# Fitting an antibody to an acidic site on Mll5951

This site on Mll5951, a protein from Alphaproteobacteria, posed a problem of charge. Aspartates and glutamates crowded its helices and loops, interspersed with hydrophobic side chains, and an antibody Fv covering them had to compensate for the water it displaced. All structures and binding outcomes here were predicted by computer, not measured.

Target sequence: MIETLESNHPSAYSLTMPFARKLILHVPVSDETLLDGFVEQCLNDGVSLVAVVGPGCARVEDIIDEIVVGDGSDETRFISTTSHPDEPFEDVLNMARAWEFERGDPVEEVRL

Starting design: VH: EVQLVQSGAEVKKPGASVKVSCKASGYSFSYVMIHWVRQAPGQGLEWIGGIYTYNGNTKYRQKFQGRVTMTADTSTSTVYMELSSLRSEDTAVYYCARRTRVGSIRRFRRRYLVWGQGTLVTVSS VL: DVQVTQSPSSLSASVGDRVTITCRSSQSLLYNNLFYLLSWYLHKPGKAPQLLIYEGSNRKSGVPDRFSGSGSGTDFTLTISSLQPEDFATYYCMQTRNGRWTFGQGTKVEIK

In silico complex, binder last:
Amino acid sequence: MIETLESNHPSAYSLTMPFARKLILHVPVSDETLLDGFVEQCLNDGVSLVAVVGPGCARVEDIIDEIVVGDGSDETRFISTTSHPDEPFEDVLNMARAWEFERGDPVEEVRL
Amino acid sequence: EVQLVQSGAEVKKPGASVKVSCKASGYSFSYVMIHWVRQAPGQGLEWIGGIYTYNGNTKYRQKFQGRVTMTADTSTSTVYMELSSLRSEDTAVYYCARRTRVGSIRRFRRRYLVWGQGTLVTVSS
Amino acid sequence: DVQVTQSPSSLSASVGDRVTITCRSSQSLLYNNLFYLLSWYLHKPGKAPQLLIYEGSNRKSGVPDRFSGSGSGTDFTLTISSLQPEDFATYYCMQTRNGRWTFGQGTKVEIK
Repeated sequence: MIETLESNHPSAYSLTMPFARKLILHVPVSDETLLDGFVEQCLNDGVSLVAVVGPGCARVEDIIDEIVVGDGSDETRFISTTSHPDEPFEDVLNMARAWEFERGDPVEEVRL
Repeated sequence: EVQLVQSGAEVKKPGASVKVSCKASGYSFSYVMIHWVRQAPGQGLEWIGGIYTYNGNTKYRQKFQGRVTMTADTSTSTVYMELSSLRSEDTAVYYCARRTRVGSIRRFRRRYLVWGQGTLVTVSS
Repeated sequence: DVQVTQSPSSLSASVGDRVTITCRSSQSLLYNNLFYLLSWYLHKPGKAPQLLIYEGSNRKSGVPDRFSGSGSGTDFTLTISSLQPEDFATYYCMQTRNGRWTFGQGTKVEIK
């Protein structure tokens, strides 16, 4: 019998909560090799904004942008990114809260 | 700051191959698309293809399919473009280039294009 | 593959003239209903191409205000409002759909 008709079982993803649609990622990250898994989860979860905060954030934002684009074959891959090297956190949080089509969605802080 | 430094000029005979290198510095090399463009004397710019350094996936313009091979060595932050079965019309300056996509917010601009200095390849008997 | 066609292939103009260059794409270059995958470059012999306009209409930082890009979908225009001596060069449009680049054939702007 073909059990594969129920192979859309969500178990691989149901053990973790999906990200909110708007994220603030704090730098430094503990290990930049975590960024590819982080971006793929963001794409899978429908994240629309990643605001990167802290010293060296521009480098991390650039890496995130490159992973999102990949080789360019899949134009559905899209995440808005910003970088904030020395802004007060409350200002970044207010910007993320006011983000266009996701106004009212929660902002989640991430540390890797 | 990202810089792309290419190998030096080459003189080749028809039927030979040439391999041009492009070394990146000042940026993570693990997740970038490096493109190759050439300009023959008196001609416009011509895209050859590109390579995604993370997994080695390539895209080639159909005209070059079968004659071009692009590879990446992440340990040295270097990509290579090899063009085989050279003809006189392959005489050109060959550029590597990297384009960083800007995120969706215009006010947070990034440098969009970094070009190598160019490598003259001359194919003559 | 996406084709782009520039017009004219060359033109003669004097310092102070308004110059208009067009680029037509075989396919729409709109990406995610957000921006256009069309750039304009300036190229002088012996130098690498220089970006002027990206995403159809956005001027790169440091590019003089006399350069502007406009258009939508398949039809794009580069305008130089008052030509300066340093503007005599060859101009290219470039599309980047699906991570594949296509340059227009170029427009040589020559001193009259």

HC and LC denote the antibody's heavy and light chains, each numbered sequentially. Every variant was built on and compared with the working design, the best so far.

## Variant 1: HC S28I / LC Y31K

HC S28 rested against target I63. LC Y31, in CDR-L1, touched target E75 and F78 and hydrogen-bonded to the backbone of E75 and R77. Together, the mutations were predicted to be deleterious and were dropped. The variant could not be placed reliably, so its contacts were unknown. Losing the tyrosine's interactions was a plausible cause, though neither mutation was tested alone.

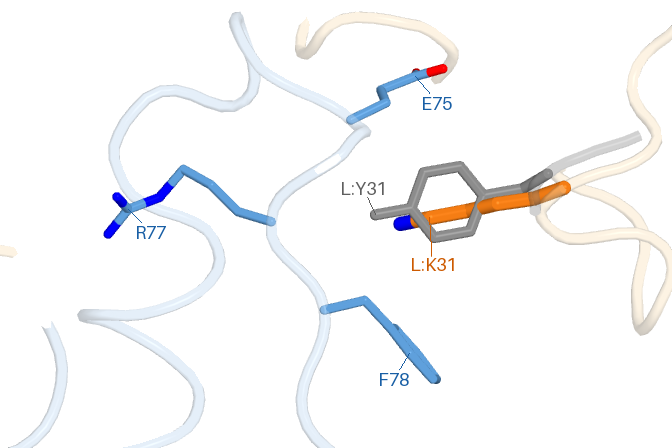
LC Y31K overlaid on the earlier pose near target E75, R77 and F78, with the old side chain gray, the new one orange and the target's residues blue. Throughout, dashed lines are the polar contacts of just the one model drawn; some don't hold up in repeat predictions, and the text doesn't count them.

## Variant 2: HC Y54K

In CDR-H2, HC Y54 hydrogen-bonded to target D36. With lysine there, predicted affinity was far higher, and this became the working design. HC K54 formed a salt bridge with the same aspartate, suggesting that a positive charge suited that carboxylate better than a neutral hydroxyl.

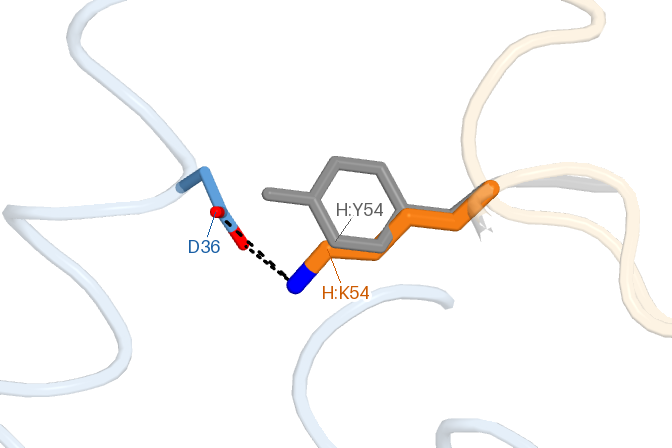
HC Y54K beside target D36.

## Variant 3: HC M33K/R107Y

HC M33 lay against target D71, while HC R107 grazed target T81 and T82. The variant ranked far lower and was set aside. No dependable pose emerged to explain the loss or assign it to either mutation. Placing lysine near an aspartate evidently did not guarantee a better variant.

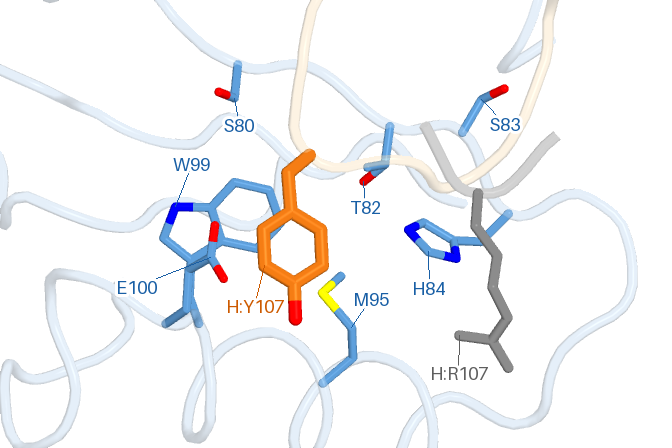
HC R107Y overlaid on the earlier pose near target S80, T82, S83 and W99.

## Variant 4: HC R98K

At the base of CDR-H3, HC R98 formed a salt bridge with target E66. The mutation was predicted to be neutral and was not kept. Lysine preserved the bridge, so either cation apparently sufficed. Nearby, HC R101 traded its bridge to target D62 for a hydrogen bond to T81.

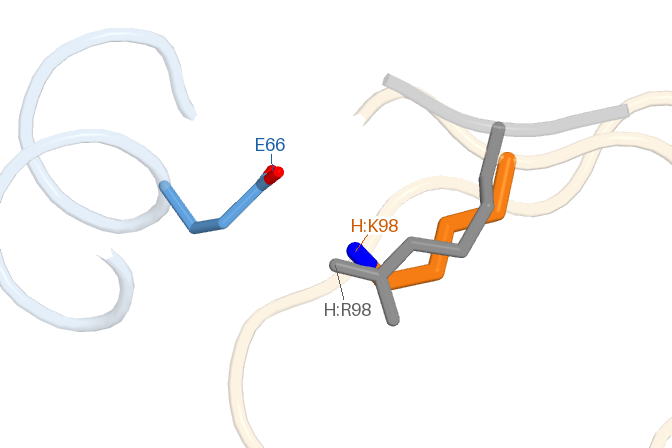
HC R98K beside target E66.

## Variant 5: HC R109Y

HC R109 contacted target E61, formed a salt bridge with D65 and hydrogen-bonded to T81. Tyrosine left predicted affinity about the same, so arginine stayed. The ring lay against target F78 instead, and this aromatic contact may have offset the lost polar ones.

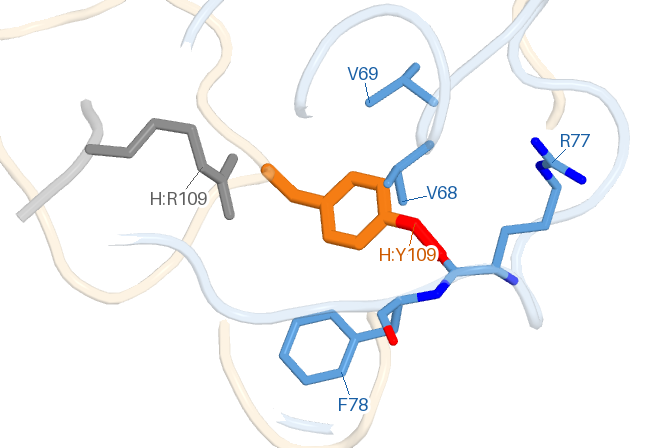
HC R109Y near target V68, V69, R77 and F78, with the old binder overlaid on the new pose.

## Variant 6: LC F35M

LC F35 had no persistent contact with the target. The methionine variant ranked about level and was not adopted. LC M35 only brushed target F78, consistent with a peripheral position. HC R101 gained a salt bridge to target D65 without evident net benefit.

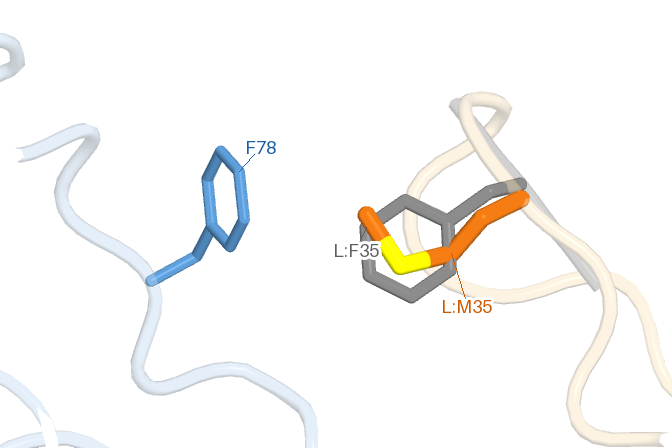
LC F35M near target F78.

## Variant 7: HC Y31R / LC N98K

HC Y31 sat against target D36, I63 and I67, and LC N98 made a backbone hydrogen bond to target E75. The pair was predicted to be neutral, leaving the working design unchanged.

HC R31 formed a salt bridge with target D36 and still touched I67, but both it and HC S28 lost contact with target I63. LC K98 kept the backbone bond and added packing against target E75. These gains and losses may have cancelled.

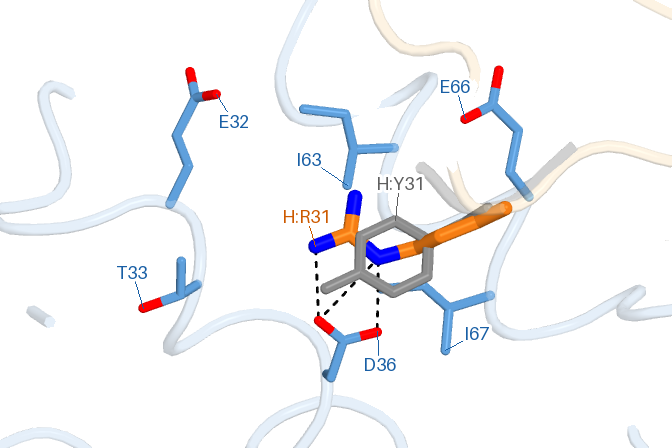
HC Y31R among target residues including D36, I63 and I67.

## Variant 8: LC L34G

LC L34 leaned on target F78. Removing its side chain scarcely changed predicted binding, and leucine was retained. Glycine made no lasting contact, and LC Y31 lost its hold on target R77 and F78. However, LC N33 reached target F78 and LC N32 hydrogen-bonded to the backbone of target E75, suggesting that the loop could compensate.

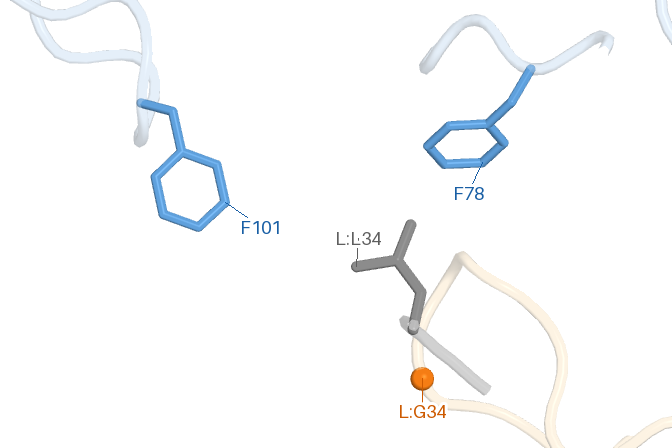
LC L34G near target F78 and F101.

## Variant 9: HC V102S / LC N98K

HC V102 had no regular partner on the target, while LC N98 made its backbone hydrogen bond to target E75. This combination was predicted to boost binding, and both mutations entered the working design.

HC S102 likewise found no partner, and LC K98 again added packing against target E75 while keeping the bond. The lysine may have suited its acidic surroundings, or serine may have suited the loop. Neither was isolated, and LC N98K had also appeared in a neutral pair, so the credit remained uncertain.

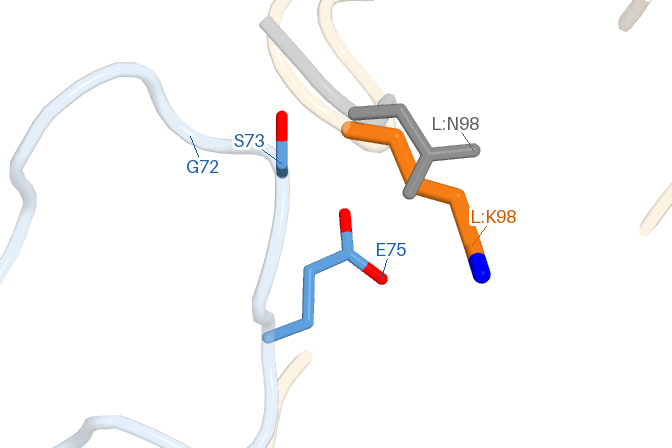
LC N98K near target G72, S73 and E75.

## Variant 10: HC L113Y

Near the end of CDR-H3, HC L113 made no sustained target contact. The modelled interface improved with tyrosine, which was carried forward. HC Y113 did not engage the target either, and HC Y31 lost a contact with target E66. The contacts therefore did not explain the gain, though an effect on loop shape was possible.

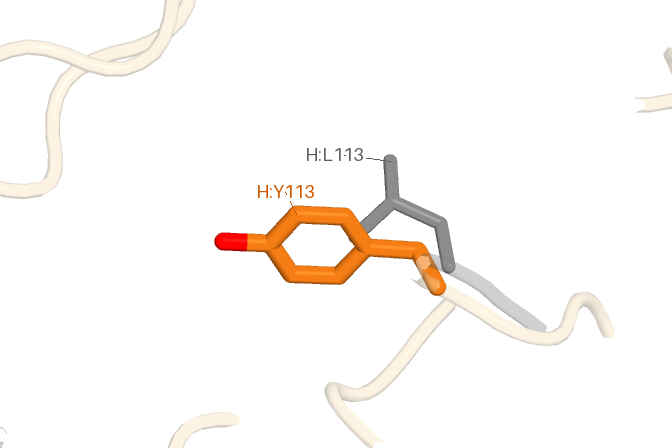
HC L113Y, with no target residue close enough to draw.

## Variant 11: LC R97K

In CDR-L3, LC R97 lay against target E75 and formed a salt bridge with it. Predicted affinity was essentially unchanged with lysine, so arginine remained. LC K97 reproduced both interactions, suggesting that charge mattered more than the group carrying it. HC K59 also gained a salt bridge to target D71 and a hydrogen bond to its backbone.

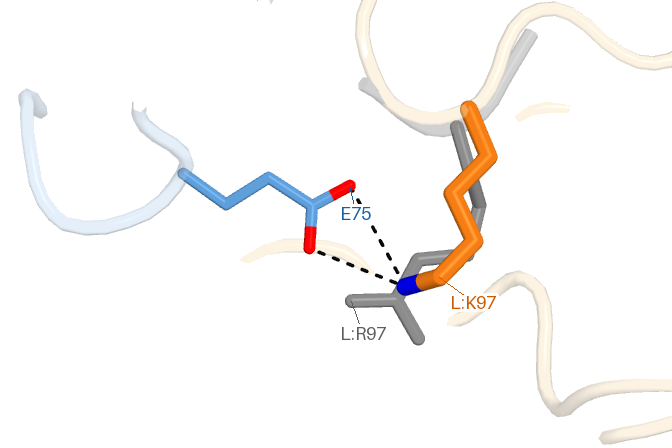
LC R97K beside target E75.

## Variant 12: HC Y52E/R111Q

HC Y52 covered target G70 and D71, while HC R111 formed a salt bridge with target D65 and touched V69. The modelled interface deteriorated sharply, and both mutations were discarded.

HC E52 kept the tyrosine's contacts but brought negative charge close to target D71. HC Q111 lost steady contact, and HC R101 also lost its bridge to target D65. Repulsion and lost charge pairing probably outweighed contacts gained elsewhere, although their shares could not be separated.

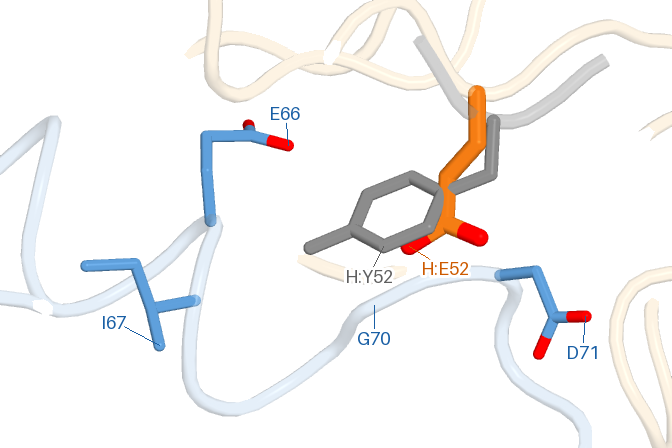
HC Y52E near target E66, I67, G70 and D71.

## Variant 13: HC Y27R

In CDR-H1, HC Y27 only skimmed target D62. Arginine was predicted to be neutral and was not taken forward. It did form a salt bridge with that aspartate, but HC R101 already paired with target D62, so another cation may have barely repaid the cost of shedding water.

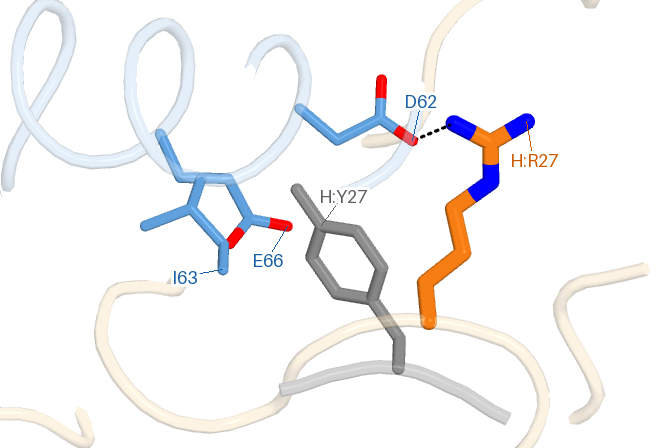
HC Y27R near target D62, I63 and E66.

## Variant 14: HC R101I / LC F35R

HC R101 formed salt bridges with target E61, D62 and D65 and hydrogen-bonded to T81. LC F35 lightly touched target F78. The mutations were predicted to diminish binding and were rejected.

HC I101 merely rested against target D65 and E66, LC R35 found no stable partner, and HC R111 lost its bridge to target D65. Disruption of this charge network was the likeliest cause, though the LC mutation may have contributed.

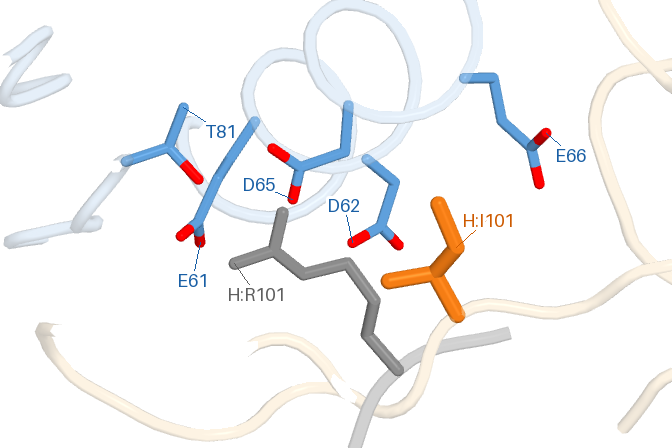
HC R101I among target E61, D62, D65, E66 and T81.

## The resulting design and what the predictions favored

The best design was variant 10, carrying HC Y54K/V102S/L113Y and LC N98K. It ranked far higher than the start, and its interface was modelled with confidence.

Final sequence: VH: EVQLVQSGAEVKKPGASVKVSCKASGYSFSYVMIHWVRQAPGQGLEWIGGIYTKNGNTKYRQKFQGRVTMTADTSTSTVYMELSSLRSEDTAVYYCARRTRSGSIRRFRRRYYVWGQGTLVTVSS VL: DVQVTQSPSSLSASVGDRVTITCRSSQSLLYNNLFYLLSWYLHKPGKAPQLLIYEGSNRKSGVPDRFSGSGSGTDFTLTISSLQPEDFATYYCMQTRKGRWTFGQGTKVEIK

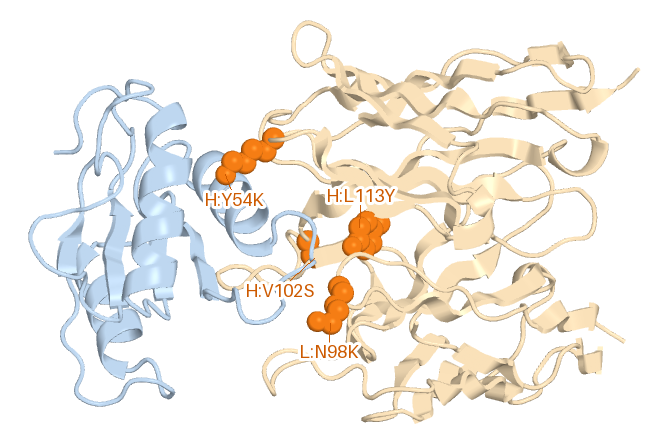
The final complex, with the target pale blue, the binder pale orange and side chains differing from the start as orange spheres.

The predictions favored cations placed against particular carboxylates, most clearly lysine at HC 54 facing target D36. HC R98, R99, R101, R109 and R111 engaged the target helix bearing E61, D62, D65 and E66, while LC R97 and K98 met target E75. Either lysine or arginine served at HC 98 and LC 97, and HC 109 tolerated tyrosine.

Aromatic and nonpolar side chains completed the interface: HC Y31 on target I63 and I67, HC M33 and Y52 around target D71, HC F108 on target W99, and LC Y31 and the replaceable L34 on target F78. Tyrosine was also favored at HC 113, without steady contact.

Extra positive charge was not automatically beneficial. On the evidence of paired mutations only, the predictions argued against putting an acid beside target D71, removing the charge at HC 101 or 111, and introducing either HC S28I / LC Y31K or HC M33K/R107Y.